# Fitting a minibinder to a DivIVA domain-containing protein

How can one small protein satisfy a surface that mixes greasy helices, charged side chains and exposed loop backbone? Covering nonpolar groups is favorable, but a polar group that loses its water needs a new partner. That is the problem posed by this site on a DivIVA domain-containing protein from Nonomuraea.

The target, possibly one domain of the protein: MRSGYDPAEVDALIGRIESTLGRGMPTVEPVTADDVRRATFRAKRGGYVETAVDFALEAFVVALETQAKRPVRLAMAEPTGEMLREEWFETQAARVERVAFRPGRMGTGYNEDEIDAFLDRIVATLRGTTDFPVTAKEVRAAKFSTVLFRSGYLIADVDSFLAGIADVLEQRR

The starting binder, 66 residues long: SFFKLIFEVVEQILKEFKNSSPRRKKYIAKEFGKELKKILSSNPSDEEFKKKLEEIKKEVEELLKR

Computed backbone of the complex, before any changes:
């Protein structure tokens, strides 16, 4: 029997999420989307399949964000000290890791593999874990193949996201 | 808790899109979450929840075919 996430720990978090979302019972400390993103679970034989739990929690994060009117948490507003810069860049790296794009339409989508590989380079850059960091200039100049017979990623969503990331990378310097 | 029903649907969905690109998977999870929130905020019976959850699964499966 393979290891998975401890069912008791997952069930406890899910109970808090369900209470927060729609059972109308306020808790002393309602769970936030960030609490769910940061949650970790112990491994246990016969536990829940990790990829299924991760998928479900991503869905709950969306539900929590649409219930709480979440302000745009753009880093441009908030880092005020040198110690906070590393946390801010990690926040941006996590944002790049979790971003999703709408599907493209009739040959108007970017090649998904090209975009994902480029975003992985950006994550490594923001975390300082690459010998070949991506620059803001590179992001602004990037060109990607479009796809036929598949949806790909919606070009407008990708371009808008990358423009914001170029600004983040300029601040990294 | 509705979690066991959600978890069973998610496992079935994951078998169908294990080869999808990472950010396509995240898009699908986000769409599933939007529909799930609508269902949960209507405070459904267990029967209504099961029915609506199957409808969402079919919608997600259609997204996977694109």
């Amino acid at each position: 029997m393979r290891s998975g996430y401890d069912p008791a720990e997952v069930d406890a978090l899910i109970g808090r999420i369900e209470s927060t979302l729609g059972r109308g019972m306020p808790t002393v400390e309602p769970v936030t989307a960030d609490d769910v993103r940061r949650a970790t679970f112990r491994a246990k034989r016969g536990g829940y399949v990790e990829t299924a739990v991760d998928f479900a929690l991503e869905a709950f994060v969306v539900a929590l964000e649409t219930q709480a009117k979440r302000p745009v948490r753009l880093a441009m507003a908030e880092p005020t000290g040198e110690m906070l810069r590393e946390e801010w860049f990690e926040t941006q790296a996590a944002r790049v890791e979790r971003v999703a794009f709408r599907p493209g339409r009739m040959g108007t989508g970017y090649n998904e593999d090209e975009i994902d590989a480029f975003l992985d380079r950006i994550v490594a850059t923001l975390r300082g874990t690459t010998d070949f960091p991506v620059t803001a200039k590179e992001v602004r100049a990037a060109k990607f193949s479009t796809v036929l017979f598949r949806s790909g990623y919606l070009i407008a969503d990708v371009d808008s996201f990358l423009a914001g990331i170029a600004d983040v990378l300029e601040q990294r310097r | 808790s509705f979690f066991k029903l959600i978890f069973e649907v998610v496992e079935q969905i994951l078998k169908e899109f294990k080869n999808s690109s990472p950010r396509r998977k995240k898009y699908i999870a986000k769409e599933f979450g939007k529909e799930l929130k609508k269902i949960l905020s209507s405070n459904p019976s267990d029967e209504e929840f099961k029915k609506k959850l199957e409808e969402i699964k079919k919608e997600v499966e259609e997204l996977l075919k694109r």

All structures and outcomes here are computed rather than measured, so read each effect on binding as a prediction. Each variant is made from the running best and compared with it. Residues belong to the binder unless marked as the target's.

## I6V and Y27M

Problem: Compared with the starting design, does the I6V, Y27M version have improved predicted binding?

Solution: No, it declines. Y27 in helix 2 lies against target F101, R102 and P103, while I6 in helix 1 only grazes target F60. Losing the aromatic ring may matter, but the variant cannot be placed reliably, so its contacts are unknown.

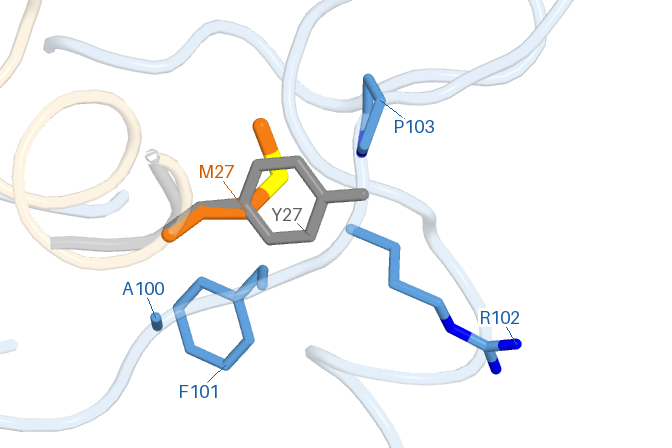
Y27M overlaid on the earlier pose, with the old side chain gray, the new one orange and target A100, F101, R102 and P103 blue. In every panel, a dashed line is a polar contact in that particular model; only those that persist from model to model count as bonds in the text.

## I28V and K34M

Problem: Is predicted binding increased, decreased or unchanged by I28V and K34M?

Solution: Essentially unchanged, and neither is kept. In helix 2, valine at 28 meets target F55 as isoleucine does, and either side chain at 34 merely brushes target V62.

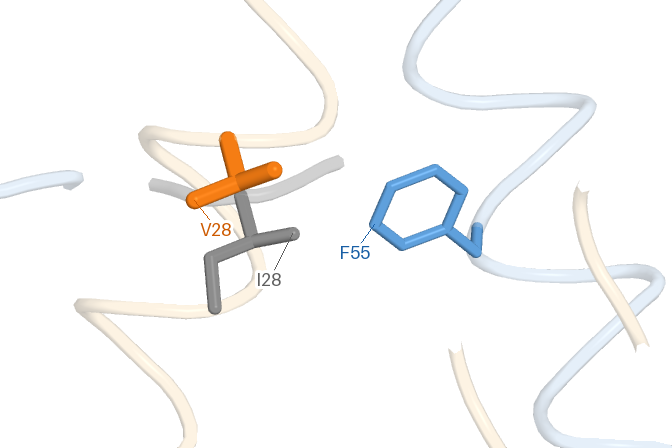
I28V beside target F55.

## R23W and L36I

Problem: What are R23W and L36I likely to do to binding?

Solution: Likely diminish it. In helix 2, R23 forms salt bridges with target D116 and D120 and hydrogen-bonds to the backbone of target V96, while L36 touches target F60. Tryptophan cannot supply that charge, a plausible cause, though the variant has no dependable pose.

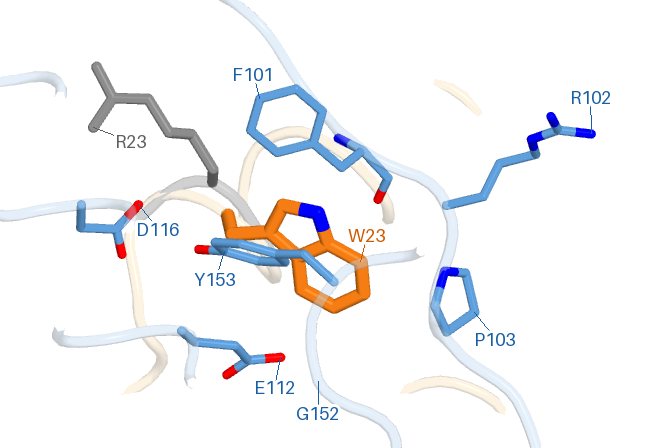
R23W overlaid on the earlier pose, near target F101, E112, D116 and Y153.

## F7Y and V10L

Problem: Hypothetically, would F7Y and V10L make binding worse or better?

Solution: Far better, by prediction, and both are carried forward. In helix 1, Y7 keeps phenylalanine's contacts with target Y48 and A52, trades target V53 for V49, and hydrogen-bonds to that residue's backbone. L10 reaches target A56 as well as A52 and F55. The added hydroxyl, the fuller packing or both could be responsible.

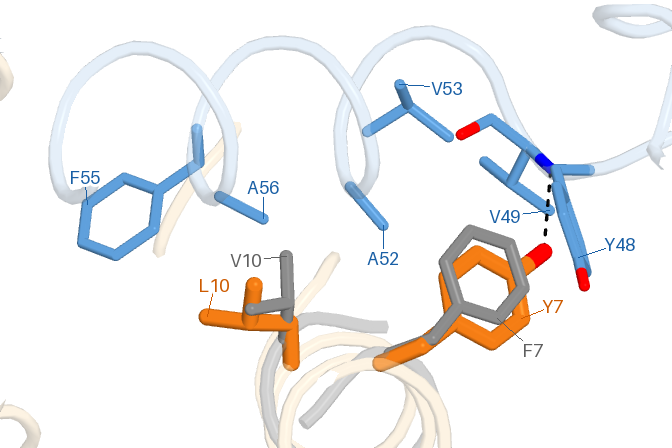
F7Y and V10L among target Y48, V49, A52, V53, F55 and A56.

## K18T and R23I

Problem: Is the K18T, R23I variant predicted to bind worse than the running best?

Solution: Yes, far worse. T18 removes a positive loop charge near target R2, but I23 loses arginine's salt bridges, hydrogen bonds and packing, and the binder shifts. Those losses probably outweigh any relief from repulsion.

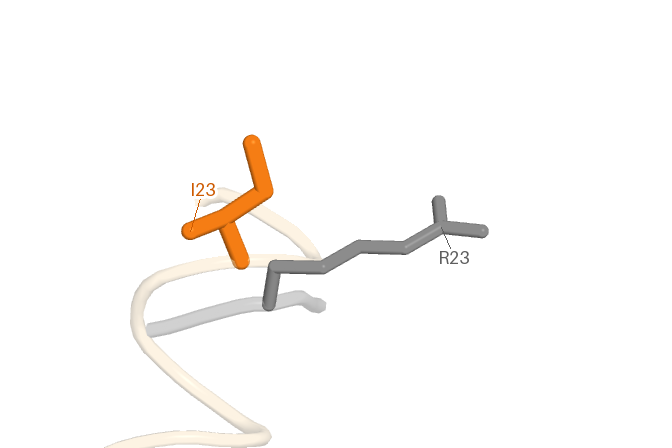
R23I with the old binder overlaid on the new pose and no target residue close enough to draw.

## L10V and L40Y

Problem: Against the running best, does the L10V, L40Y version have improved predicted binding?

Solution: Yes, it improves, and this becomes the running best. L40 in helix 2 scarcely reaches target L21, whereas Y40 rests against target E18, L21, R23 and F60 and hydrogen-bonds to the glutamate. A ring with a polar tip seems suited to this mixed patch. Position 10 returns to valine and gives up target A56.

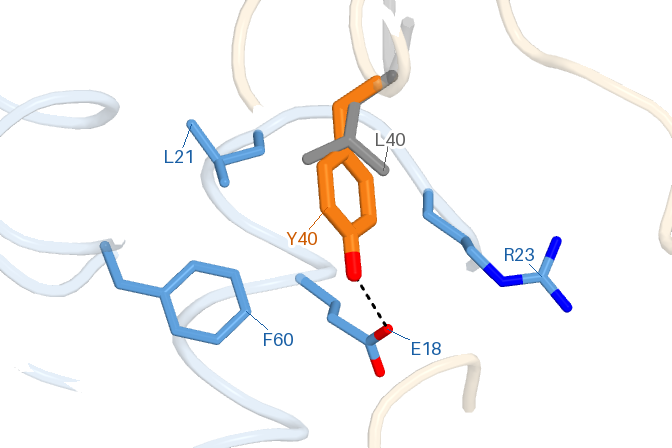
L40Y beside target E18, L21, R23 and F60.

## F17M and P22K

Problem: Do F17M and P22K leave predicted binding increased, decreased or unchanged?

Solution: Increased, and both are kept. At the start of helix 2, P22 only skims target D116. K22 forms salt bridges with target E97 and D120, and its backbone hydrogen-bonds to target D116, plausibly through the amide hydrogen that proline lacks. M17 may also contribute, since it meets target F55 where F17 no longer has a steady contact.

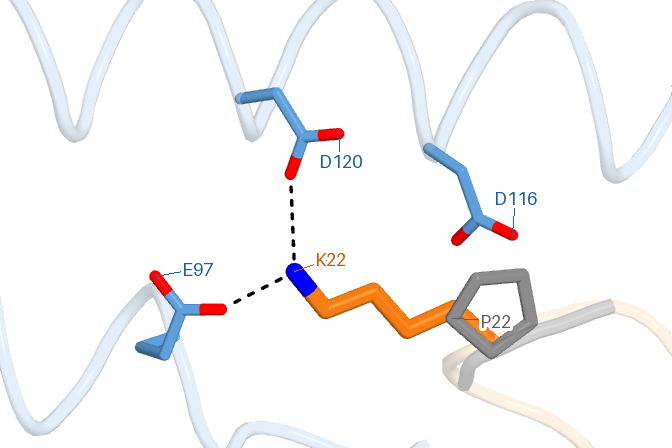
P22K near target E97, D116 and D120.

## R24K and Y27R

Problem: What are R24K and Y27R expected to do to binding?

Solution: Likely diminish it. R24 in helix 2 pairs with target E112 and hydrogen-bonds to target S151 and Y153, but K24 holds no steady contact. R27 gives up tyrosine's packing on the target's F101 to P103 loop. Positive charge alone seems a poor substitute for these side chains' shapes.

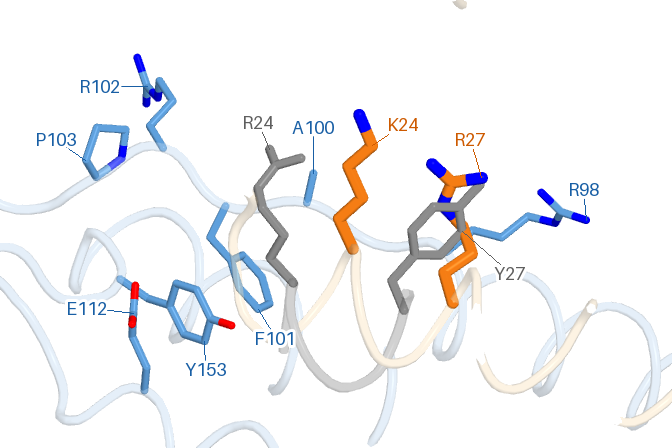
Y27R and R24K near target R98, F101, P103, E112 and Y153.

## R23G and R24F

Problem: Would R23G and R24F make modeled binding worse or better?

Solution: Far worse. Neither replacement engages the target steadily, so both arginines' salt bridges disappear. Nearby S21 also loses its hydrogen bonds to target E112 and D113, suggesting that the whole segment loosens.

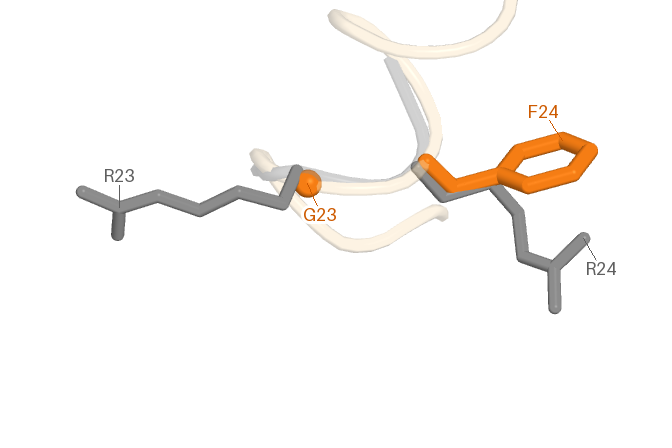
R23G and R24F with the old binder overlaid on the new pose and no target residue within drawing range.

## G33L and R66H

Problem: Is the G33L, R66H variant expected to bind worse than the running best?

Solution: Yes, much worse. G33 in helix 2 lies close to target A59, V62 and A63. L33 instead presses on target F55 and E58, while L14 and M17 lose that phenylalanine, possibly through crowding. At the binder's end, H66 keeps arginine's backbone hydrogen bonds to target S151 but loses target P103.

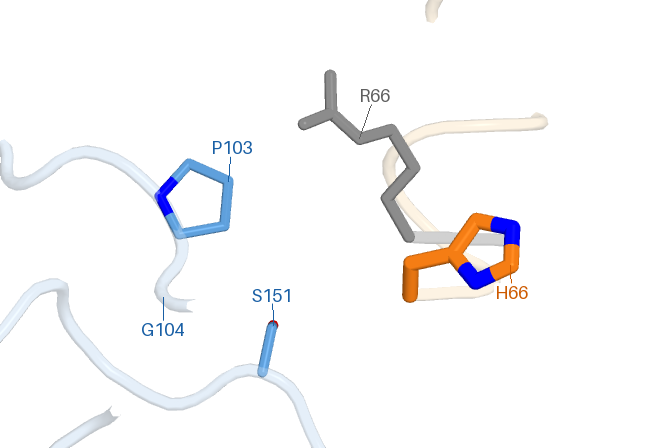
R66H beside target P103, G104 and S151.

## E11L and K25F

Problem: Does the E11L, K25F version improve on the running best's predicted binding?

Solution: No, binding declines. Both positions go from glancing contact to packing, L11 against target V49 and A52 and F25 against target F55. However, L14 loses target F55 and R24 loses its salt bridge to target E112, so the new contacts may displace more useful ones.

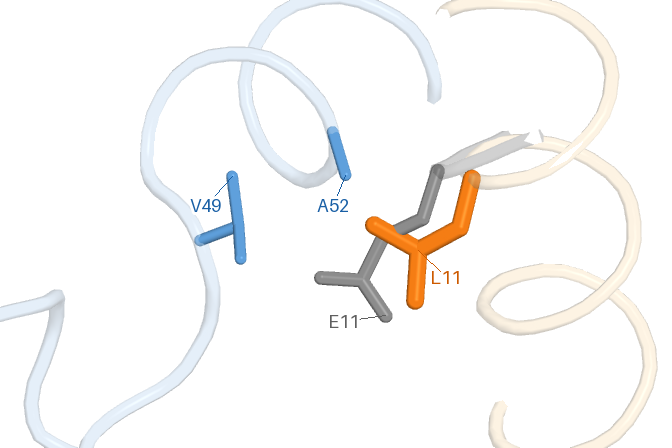
E11L beside target V49 and A52.

## I6K and K26R

Problem: With I6K and K26R, is computed binding increased, decreased or unchanged?

Solution: Greatly decreased. K6 swaps light contact with target A56 and F60 for a salt bridge to target E18. R26 stays on target R98, leaves target A100 and pairs with target E58. Meanwhile S1 loses target E18 and F2 loses target R23. These exchanges do not readily explain so large a drop.

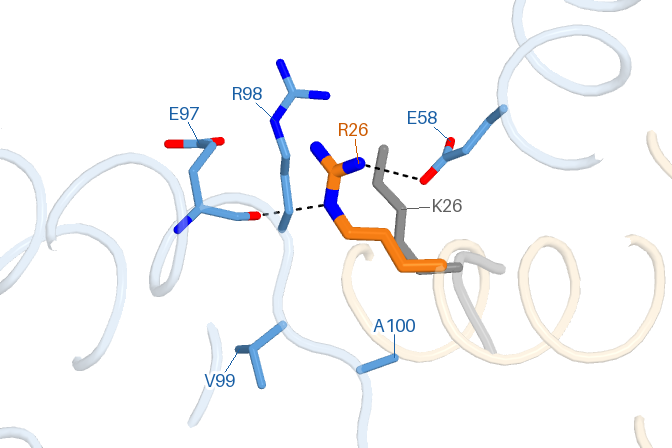
K26R near target E58, E97, R98, V99 and A100.

## F2Y and I13E

Problem: What are F2Y and I13E likely to do to predicted binding?

Solution: Likely nothing, and the running best stays. In helix 1, Y2 retains phenylalanine's contacts and adds a hydrogen bond to target R23, while E13 loses only a faint touch on target F55. The effects may be small or may cancel.

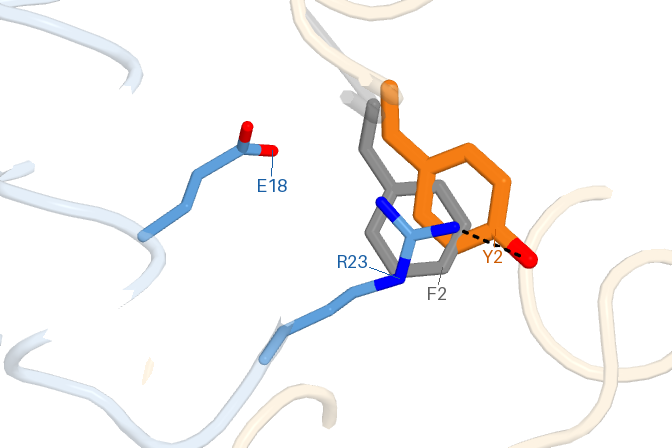
F2Y beside target E18 and R23.

## K22Y and R24Y

Problem: Hypothetically, would K22Y and R24Y weaken binding or strengthen it?

Solution: The prediction is far weaker binding. Y22 only brushes the target, and Y24 settles against target P103. Both positions lose their salt bridges, and R23 loses its own to target D120. Neutral rings appear poorly matched to this acidic patch.

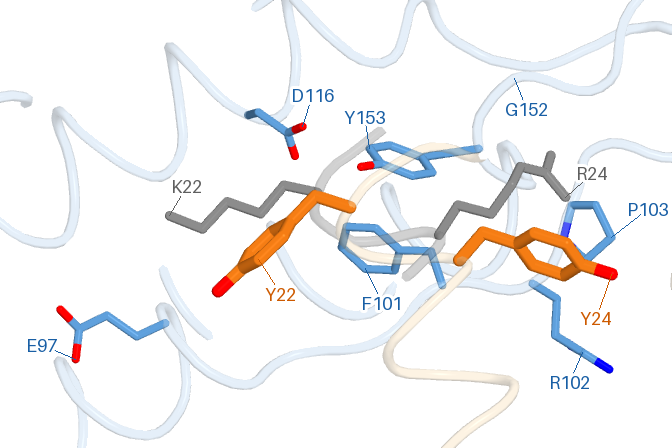
R24Y and K22Y near target E97, P103, D116 and Y153.

## Y7F and R23K

Problem: Is the Y7F, R23K variant computed to bind worse than the running best?

Solution: Yes, far worse. F7 stays against target Y48 and A52 but lacks the hydrogen bond to target V49. K23 retains the charge yet none of arginine's steady contacts, perhaps because one amino group cannot reach as many partners as a broad guanidinium group. Either loss could contribute.

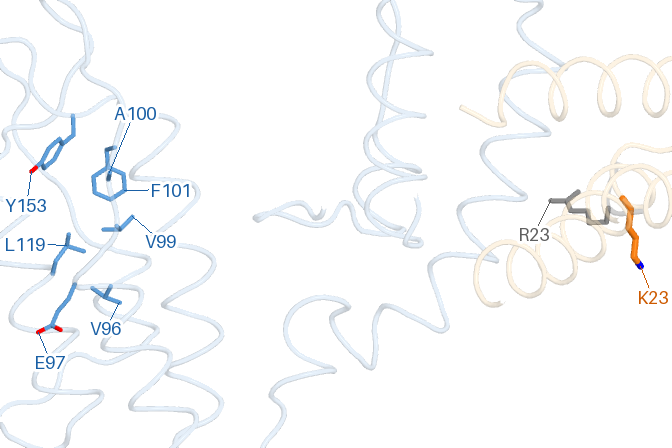
R23K near target V96, V99, F101, L119 and Y153.

## K22R and R24L

Problem: Relative to the running best, is predicted binding improved in the K22R, R24L version?

Solution: No, it declines. R22 keeps lysine's salt bridge to target D120 but not to target E97, and R23 loses target D120, possibly through competition. L24 exchanges arginine's polar bonds for contact with target P103.

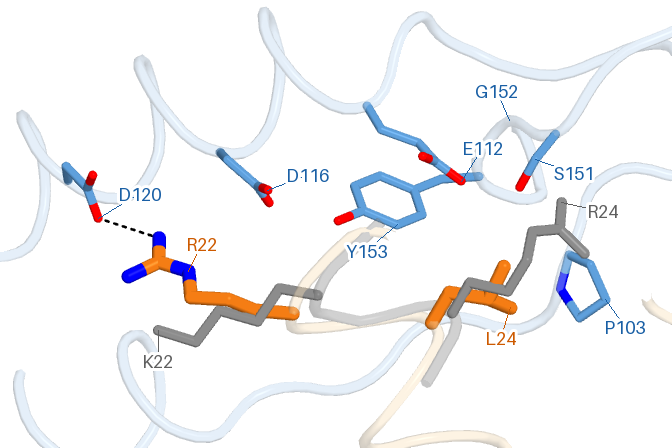
R24L and K22R near target P103, E112, D116, D120 and S151.

## V10Y and K22F

Problem: Should modeled binding with V10Y and K22F be classed as increased, decreased or unchanged?

Solution: Sharply decreased. Y10 keeps target F55 but trades target A52 for A56. F22 retains the backbone hydrogen bond to target D116 without lysine's salt bridges. Lost charge pairing, excess bulk at position 10 or both may be to blame.

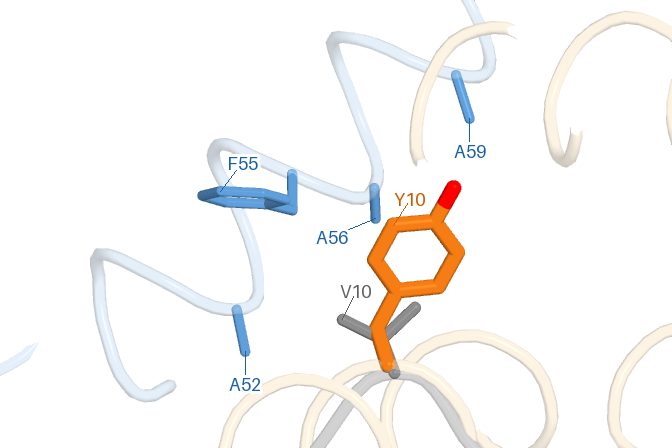
V10Y beside target A52, F55, A56 and A59.

## Y7Q and K22A

Problem: What are Y7Q and K22A expected to do to binding?

Solution: Likely diminish it. Q7 still touches target Y48 but loses target A52 and the hydrogen bond to target V49. A22 keeps only the backbone bond to target D116. Both replacements seem to do just part of the earlier job.

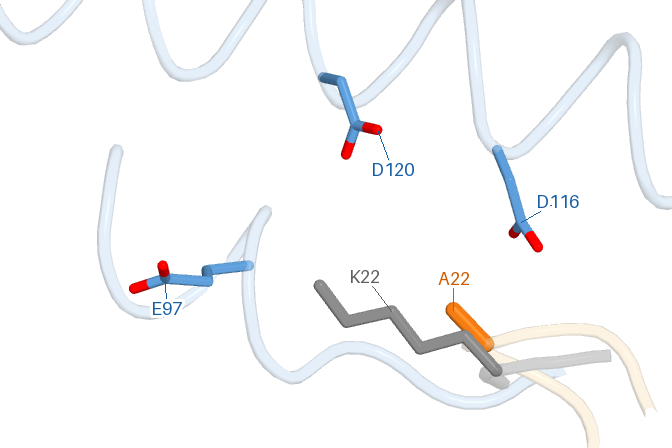
K22A near target E97, D116 and D120.

## The design with F7Y, F17M, P22K and L40Y

The overall best carries these four mutations, V10L having been reversed. It is predicted to bind far better than the start, with a confidently modeled interface.

Its sequence: SFFKLIYEVVEQILKEMKNSSKRRKKYIAKEFGKELKKIYSSNPSDEEFKKKLEEIKKEVEELLKR

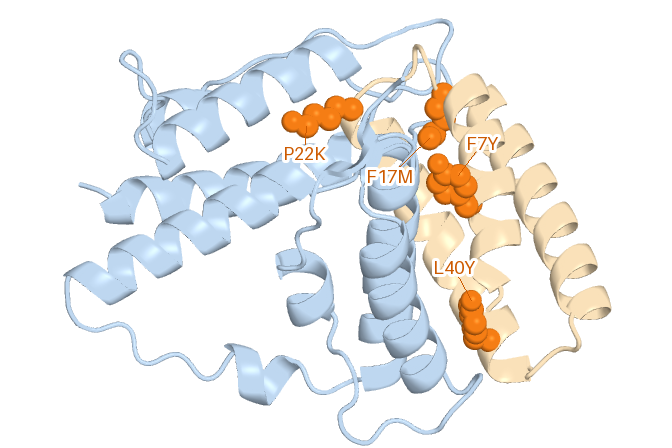
The whole final complex, with the target pale blue, the binder pale orange and side chains that differ from the start as orange spheres.

## What does this target want from a binder?

The mutations come in pairs, so preferences at single positions are inferences. Most consistently, the predictions favor a basic start to helix 2: K22, R23 and R24 facing target E97, E112, D116 and D120, with S21 adding hydrogen bonds. Every variant replacing one of those three basic residues fares worse, including swaps between lysine and arginine.

Along the target's nonpolar helix, the predictions favor hydrophobic side chains such as V10, L14, M17, I28 and F32 around target F55, with little bulk at position 33. Tyrosine suits places where packing and polar partners meet: Y7 by target Y48 and the backbone of target V49, and Y40 by target E18 and F60. The ring of Y27 covers the target's F101 to P103 loop.

The predictions argue against neutral residues at positions 22 to 24, further crowding around target F55, and new salt bridges or hydrophobic contacts that come at the expense of established ones.